A binder for this ATP-binding protein faces a chemical problem: the site, built mostly from helices, mixes oily side chains with charged ones, many of them acidic. How can a small helical protein cover the oily patches without stranding charges away from water?

Target sequence: MSGNNVNSIELRLPSRLGFEKIAMSTASSVAKLMGFAPDRVEDLKTAVAEACINAMEHGNKLDESLIVGVILSMDETSLEVKVLDTGTGPPSGVHAPDMDKKMHGEEASRGMGMFLIQSLVDEAEWVSAPLTGSYARLVIRLRKTED

Starting binder, 72 residues: SQKEKFKAAGMLLQNRIYNAKEMFREIDESPDLSEEEKEEKRKQVEELLQVTLELFLDYLEFKEEREEAEEQ

Backbone model:
């Protein structure tokens, strides 16, 4: 629940193709500030773009009257990006559930975008929640184990 | 690996082209849409293909710029 999370950035984007570039730029800036290498930043940008496009296409059915929510959460070693396809920012108090079972259902039906995102970030999850709709959760981490 | 990332991006593009063909057919064959509504929906499918292509091309351009920088 991020009702008062000072290490969080929340975007409410029109569900219109092209606006994913705003999310990409925001994620790029945050990742650069945190010290991620250029390859990691570009991979994250691509994953965020695909997640946003997927939210617009599949979640919102290209209905431009809806919103795509994007929430970036950061700590000392990780950057998490959630992309929500209901156009509503996350409700206060709602935690992302453990999505292993839900990902299996969506993964079976989704196809190539999921493979791309998984190859670009350290963690990728797809969740359907009754109160918030579907979202994608992407995580990159600094200083992966070197030993 | 970078090769796997390029393959995944290419497969995404191919998948969206295939799905776009089906979407165009469904729009054209819809009995409930006016011609104006069909044109608006076709435009959205074209935009989906455009942003997908731009994403793939931008990723390839980054790779080229990285290779040039590493050679300097």
């Amino acid at each position: 629940m991020s009702g008062n999370n000072v290490n969080s950035i929340e975007l409410r984007l029109p569900s219109r193709l092209g606006f994913e570039k705003i999310a990409m730029s925001t994620a790029s800036s945050v990742a650069k500030l945190m010290g991620f290498a250029p390859d990691r930043v570009e991979d994250l940008k691509t994953a965020v773009a695909e997640a946003c496009i997927n939210a617009m296409e599949h979640g919102n059915k290209l209905d431009e009257s809806l919103i795509v929510g994007v929430i970036l959460s950061m700590d000392e070693t990780s950057l998490e990006v959630k992309v929500l396809d209901t156009g509503t920012g996350p409700p206060s108090g709602v935690h992302a559930p453990d999505m292993d079972k839900k990902m299996h259902g969506e993964e079976a039906s989704r196809g190539m975008g999921m493979f791309l995102i998984q190859s670009l970030v350290d963690e990728a999850e797809w969740v359907s929640a009754p109160l918030t709709g579907s979202y994608a959760r992407l995580v990159i981490r600094l200083r992966k184990t070197e030993d | 690996s970078q090769k796997e990332k390029f393959k995944a991006a290419g497969m995404l593009l191919q998948n969206r082209i295939y799905n776009a063909k089906e979407m165009f057919r469904e729009i054209d064959e819809s009995p409930d849409l006016s011609e104006e509504e069909k044109e608006e929906k076709r435009k959205q499918v074209e935009e989906l293909l455009q942003v997908t292509l731009e994403l793939f091309l931008d990723y390839l351009e980054f790779k080229e710029e990285r290779e040039e920088a590493e050679e300097q």

Nothing here is measured; every structure and outcome is a computed prediction. The binder meets the target with two helices. Each candidate makes substitutions in the best design so far, initially the starting binder, and is compared with it.

## Candidate 1: N15L+L55K

Problem: Binder N15, on helix 1, touches target M112. Binder L55, on helix 2, rests against target T46, A49 and E50. Would N15L+L55K hurt binding?

Solution: Yes, it is predicted to hurt badly. The binder can no longer be placed reliably. Burying lysine's charge where leucine sat is a plausible cause, but the two substitutions cannot be separated.

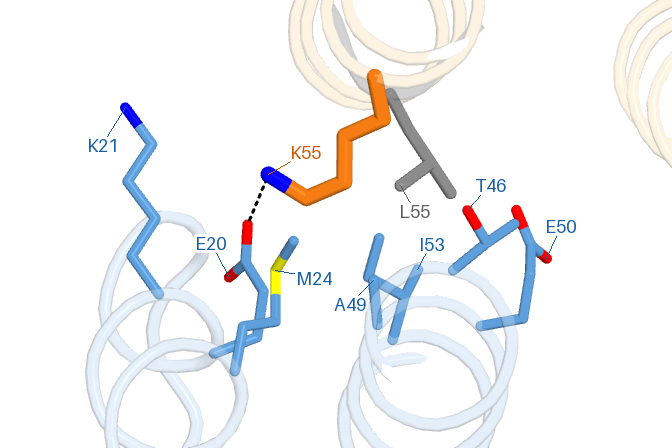
L55K near target T46, A49 and E50, with the old side chain gray, the new one orange and target residues blue. Here and below, any dashes link polar atoms that lie close in one sampled model; the description keeps to bonds found in a majority of the models.

## Candidate 2: L55W

Problem: Binder L55 meets target T46, A49 and E50. Is the bulkier L55W better, worse or the same?

Solution: Worse, by prediction. Tryptophan keeps target T46 and A49 but loses E50, while binder Y18 gains target H104. The broad, rigid ring probably fits this space poorly.

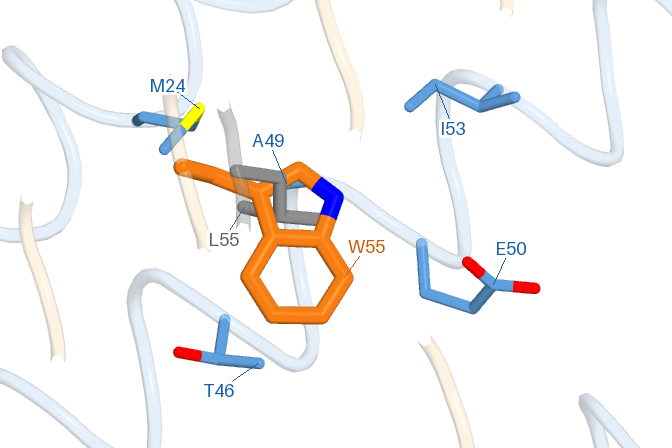
L55W beside target T46, A49 and E50.

## Candidate 3: L55T

Problem: Is L55T, which offers the same target trio a small polar side chain, a favourable change?

Solution: No, it is computed to be unfavourable. Threonine only grazes target T46, A49 and E50, and is probably too short to replace leucine's nonpolar surface.

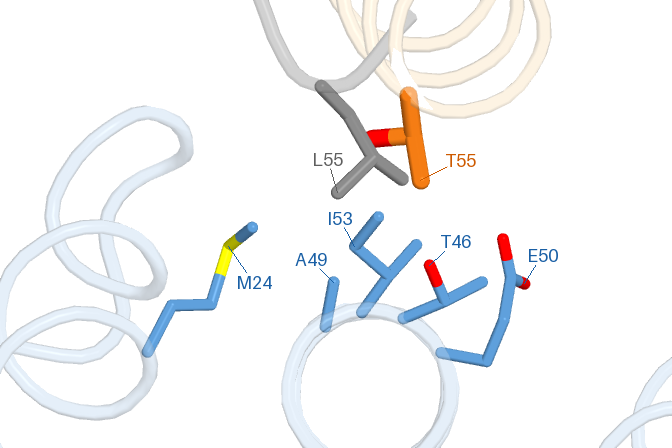
L55T with target T46, A49 and E50.

## Candidate 4: L55A

Problem: Alanine suits helices. Would L55A, facing target T46, A49 and E50, weaken binding?

Solution: Yes, weaker binding is expected, and the binder's position becomes uncertain. A lone methyl group likely leaves a gap where leucine sat.

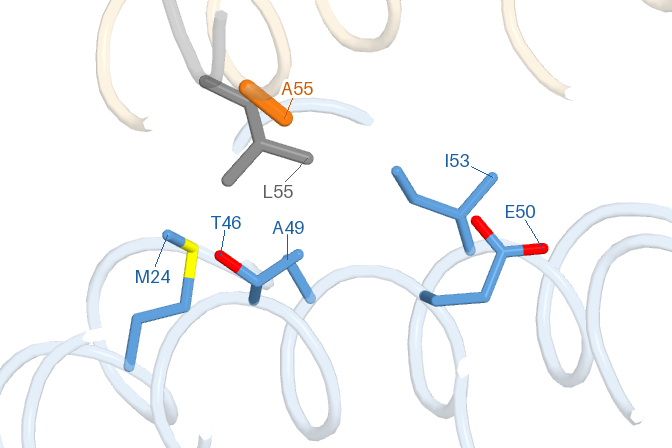
L55A opposite target T46, A49 and E50.

## Candidate 5: E54S+F62L

Problem: On helix 2, binder E54 forms a salt bridge with target K21, and binder F62 lies against target P38, D39 and E42. How does E54S+F62L compare?

Solution: It is predicted to be worse, with no dependable binding arrangement. Serine cannot supply the negative charge and leucine lacks the flat ring; either or both could be responsible.

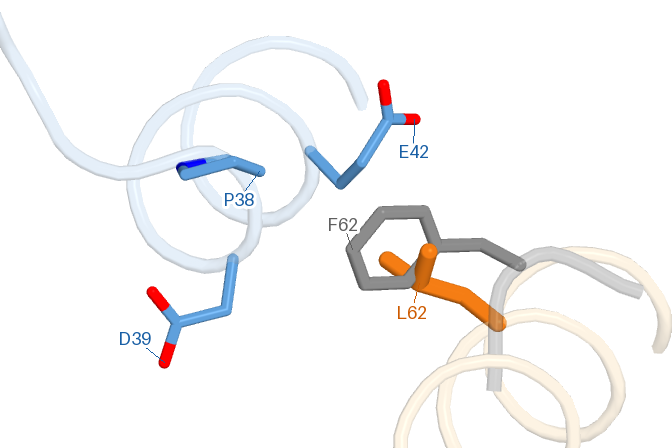
F62L near target P38, D39 and E42.

## Candidate 6: E54Q+L55A

Problem: Binder E54 pairs with target K21, next to L55 on target T46, A49 and E50. Is E54Q+L55A favourable?

Solution: No, it is predicted to be strongly unfavourable, and placement is again uncertain. L55A alone costs less, suggesting that neutralizing E54 adds to the damage.

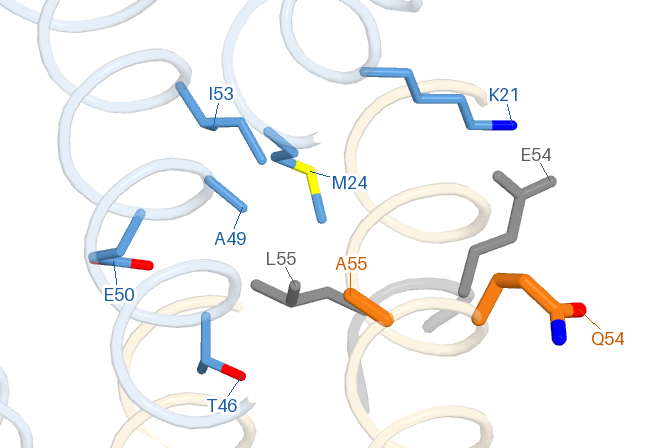
E54Q+L55A with target K21, T46, A49 and E50.

## Candidate 7: R66H

Problem: Late in helix 2, binder R66 leans on target D39 and forms a salt bridge with it. Would R66H hurt?

Solution: No, likely no real effect in the prediction. Histidine makes no lasting target contact, while binder N19 gains target G105. A salt bridge at the interface's edge may be worth little, since water competes for both charges.

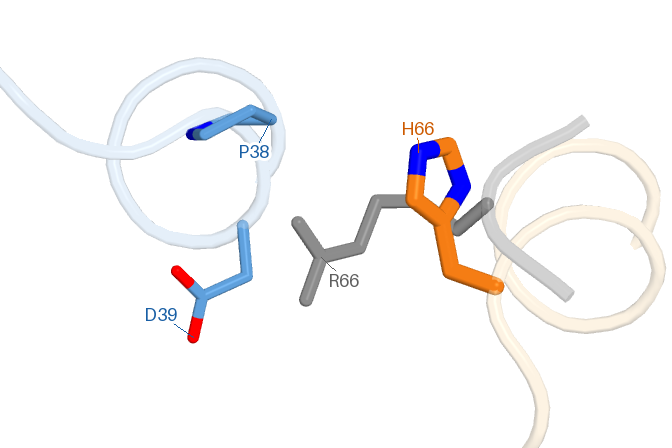
R66H near target P38 and D39.

## Candidate 8: A8M+M11L

Problem: On helix 1, binder A8 nestles against target F115 and L116, and binder M11 touches target M112. Is A8M+M11L better, worse or the same?

Solution: Worse, as modelled. M8 adds target S119, and binder Y59 gains target E42. However, L11 has no stable target partner, and binder K5 loses target S119 and L120. Crowding at position 8 or shorter reach at 11 could explain the result.

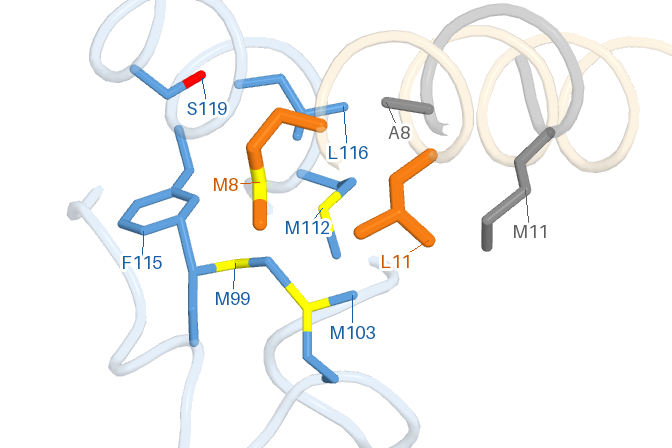
A8M+M11L beside target M112, F115, L116 and S119.

## Candidate 9: R16M+R66M

Problem: Binder R16, on helix 1, forms salt bridges with target E50 and E57, as R66 does with target D39. Is R16M+R66M favourable?

Solution: No, the prediction is far worse, with no trustworthy placement. Methionine offers these acids no countercharge. Since R66H is tolerated, position 16 is the likelier culprit, though it is not isolated.

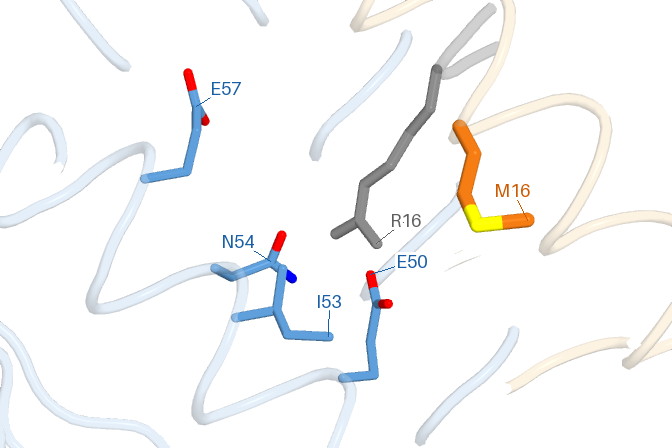
R16M near target E50 and E57.

## Candidate 10: R16K+E47A

Problem: Binder R16 bridges target E50 and E57. Binder E47, on helix 2, touches target L17 and lies near the like-charged E64. Would R16K+E47A hurt?

Solution: No, little change is predicted. Lysine keeps both bridges, and alanine keeps target L17 without the repulsion. Both substitutions could be neutral, or their effects could cancel.

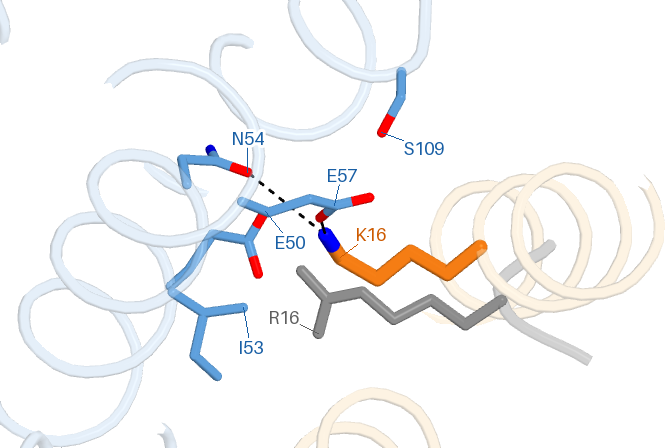
R16K with target E50 and E57.

## Candidate 11: A8P+R16P

Problem: Binder A8 touches target F115 and L116, and R16 pairs with target E50 and E57. Where does A8P+R16P stand?

Solution: Far worse, by prediction, and the binder finds no reliable position. Proline lacks the backbone NH that helical hydrogen bonding needs, so helix 1 probably distorts. The charge at 16 also disappears.

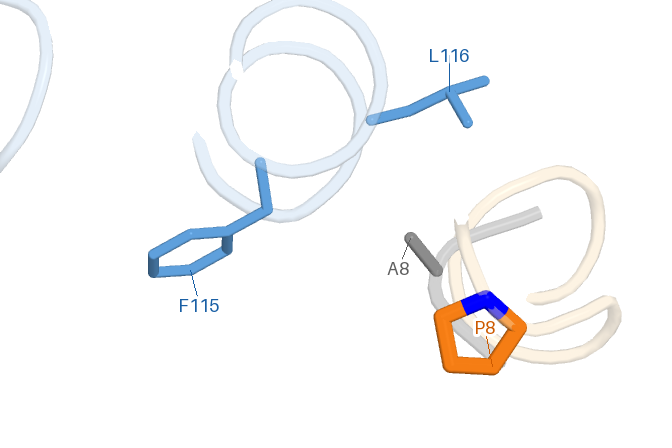
A8P, laid onto the earlier design's pose, beside target F115 and L116.

## Candidate 12: F62H

Problem: Binder F62 covers target P38, D39 and E42. Is F62H favourable?

Solution: It is computed to be neutral. Histidine keeps only target E42. Binder L55 loses target A49, Y59 loses target T46 and L120, and Y18 gains target H104. A polar ring may suit this acidic patch, but the contacts do not explain why the losses cost so little.

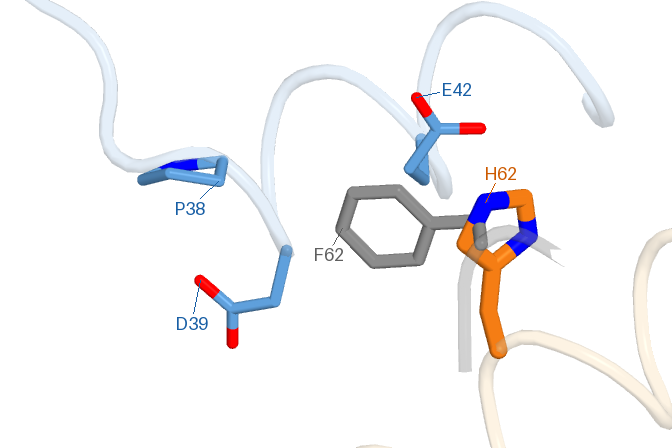
F62H near target P38, D39 and E42.

## Candidate 13: L55M

Problem: Binder L55 sits against target T46, A49 and E50. Would L55M hurt?

Solution: No, binding is expected to stay about the same. Methionine retains these partners, and binder Y59 settles against target D43. Flexible, nonpolar and near leucine in size, methionine seems to fill a space that tryptophan, threonine and alanine fit poorly. No substitution has yet been carried forward.

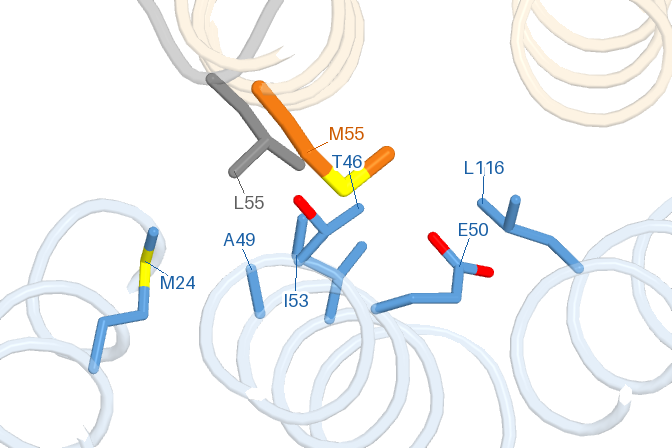
L55M against target T46, A49 and E50.

## Candidate 14: E40H

Problem: Binder E40, on helix 2, has no consistent target contact. Is E40H better, worse or the same?

Solution: Better, by prediction. Histidine forms a hydrogen bond with E64 in a target loop. Replacing an acid with a hydrogen-bond donor likely suits this negatively charged neighbour. E40H joins the best design so far.

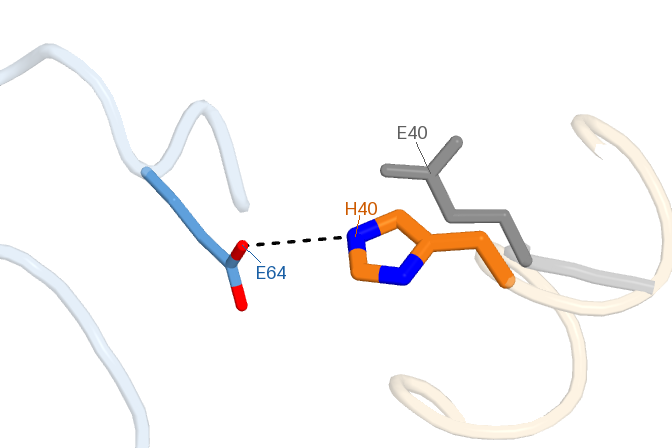
E40H beside target E64.

## Candidate 15: N15M+N19E

Problem: In the design carrying H40, binder N15 touches target S109 and M112, and N19, a helical turn further on, only brushes S109. Is N15M+N19E favourable?

Solution: Yes, it is predicted to be favourable, and both substitutions are kept. M15 adds target A108, and E19 hydrogen-bonds to target S109, though it lies near the like-charged E57. Binder L48 loses target L17, K63 loses a salt bridge with target D43, and E70 is no longer close to the like-charged target D39. Wider nonpolar coverage and the new hydrogen bond may outweigh the costs, but neither substitution can be credited alone.

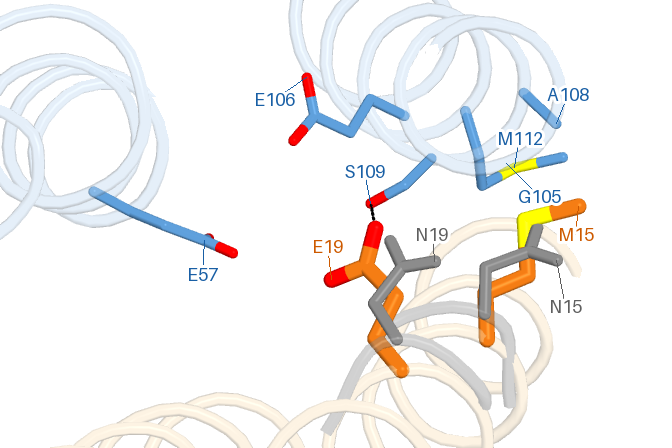
N15M+N19E with target E57, A108, S109 and M112.

## Candidate 16: F6V

Problem: Binder F6, early in helix 1, has no persistent target partner. Would F6V hurt the design carrying M15, E19 and H40?

Solution: No, it should actually help predicted binding, and it is carried forward. Valine also stays clear of the target, but binder Y59 now rests against target D43 and K63 regains its bridge to that acid. The helices may settle differently; direct contacts do not explain the gain.

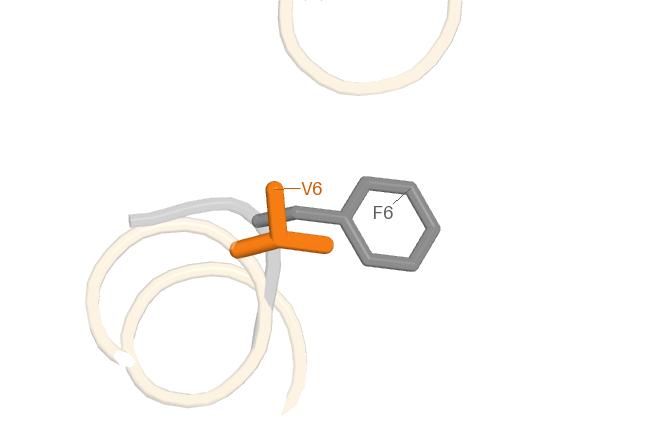
F6V, with no target residue close enough to be drawn.

## Candidate 17: R16K

Problem: In the design that now includes V6, binder R16 still bridges target E50 and E57. Is R16K alone better, worse or the same?

Solution: Worse, as computed. Lysine holds target E50 but releases E57. Binder H40 loses its bond to target E64, A9 loses target L116, and L12 loses target E50. In exchange, binder L12 and F56 gain target L116, and K5 rests against target D43. Arginine's broad charged head probably spans the acids more dependably. Lysine managed it alongside E47A in the starting binder, so the cost seems to depend on context.

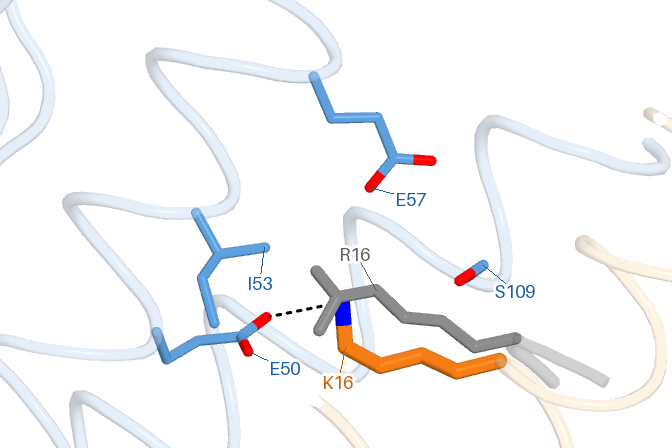
R16K near target E50 and E57.

## What this target wants

The best design overall is candidate 16, carrying F6V+N15M+N19E+E40H. It is predicted to bind far better than the starting binder, with a confidently modelled interface.

Final sequence: SQKEKVKAAGMLLQMRIYEAKEMFREIDESPDLSEEEKEHKRKQVEELLQVTLELFLDYLEFKEEREEAEEQ

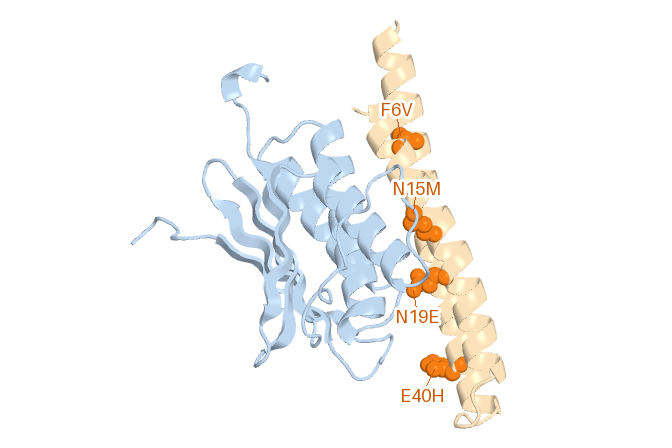
The final complex, with the target pale blue, the binder pale orange and side chains that differ from the start as orange spheres.

The predictions favour a nonpolar face on helix 1: binder A8 and A9 against target L116, and M11, L12 and M15 around target M112. On helix 2, position 55 does best with a medium-sized nonpolar side chain, leucine or methionine, facing target T46 and A49. Binder L48, V51 and Y59 extend this surface, though they were never varied. Position 62 accepts phenylalanine or histidine.

Around these, the predictions favour matched polar groups: arginine at 16 for target E50 and E57, histidine at 40 for target E64, and probably an acid at 54 for target K21. Binder E19, introduced together with M15, hydrogen-bonds to target S109, while K5 and K63 pair with target D43. The salt bridge from binder R66 appears dispensable, and valine is preferred to phenylalanine at 6, outside the interface.

The predictions argue against small or very bulky residues at 55 and, from combined substitutions only, against lysine there, uncharged residues at 16 or 54, A8M+M11L, and prolines within helix 1.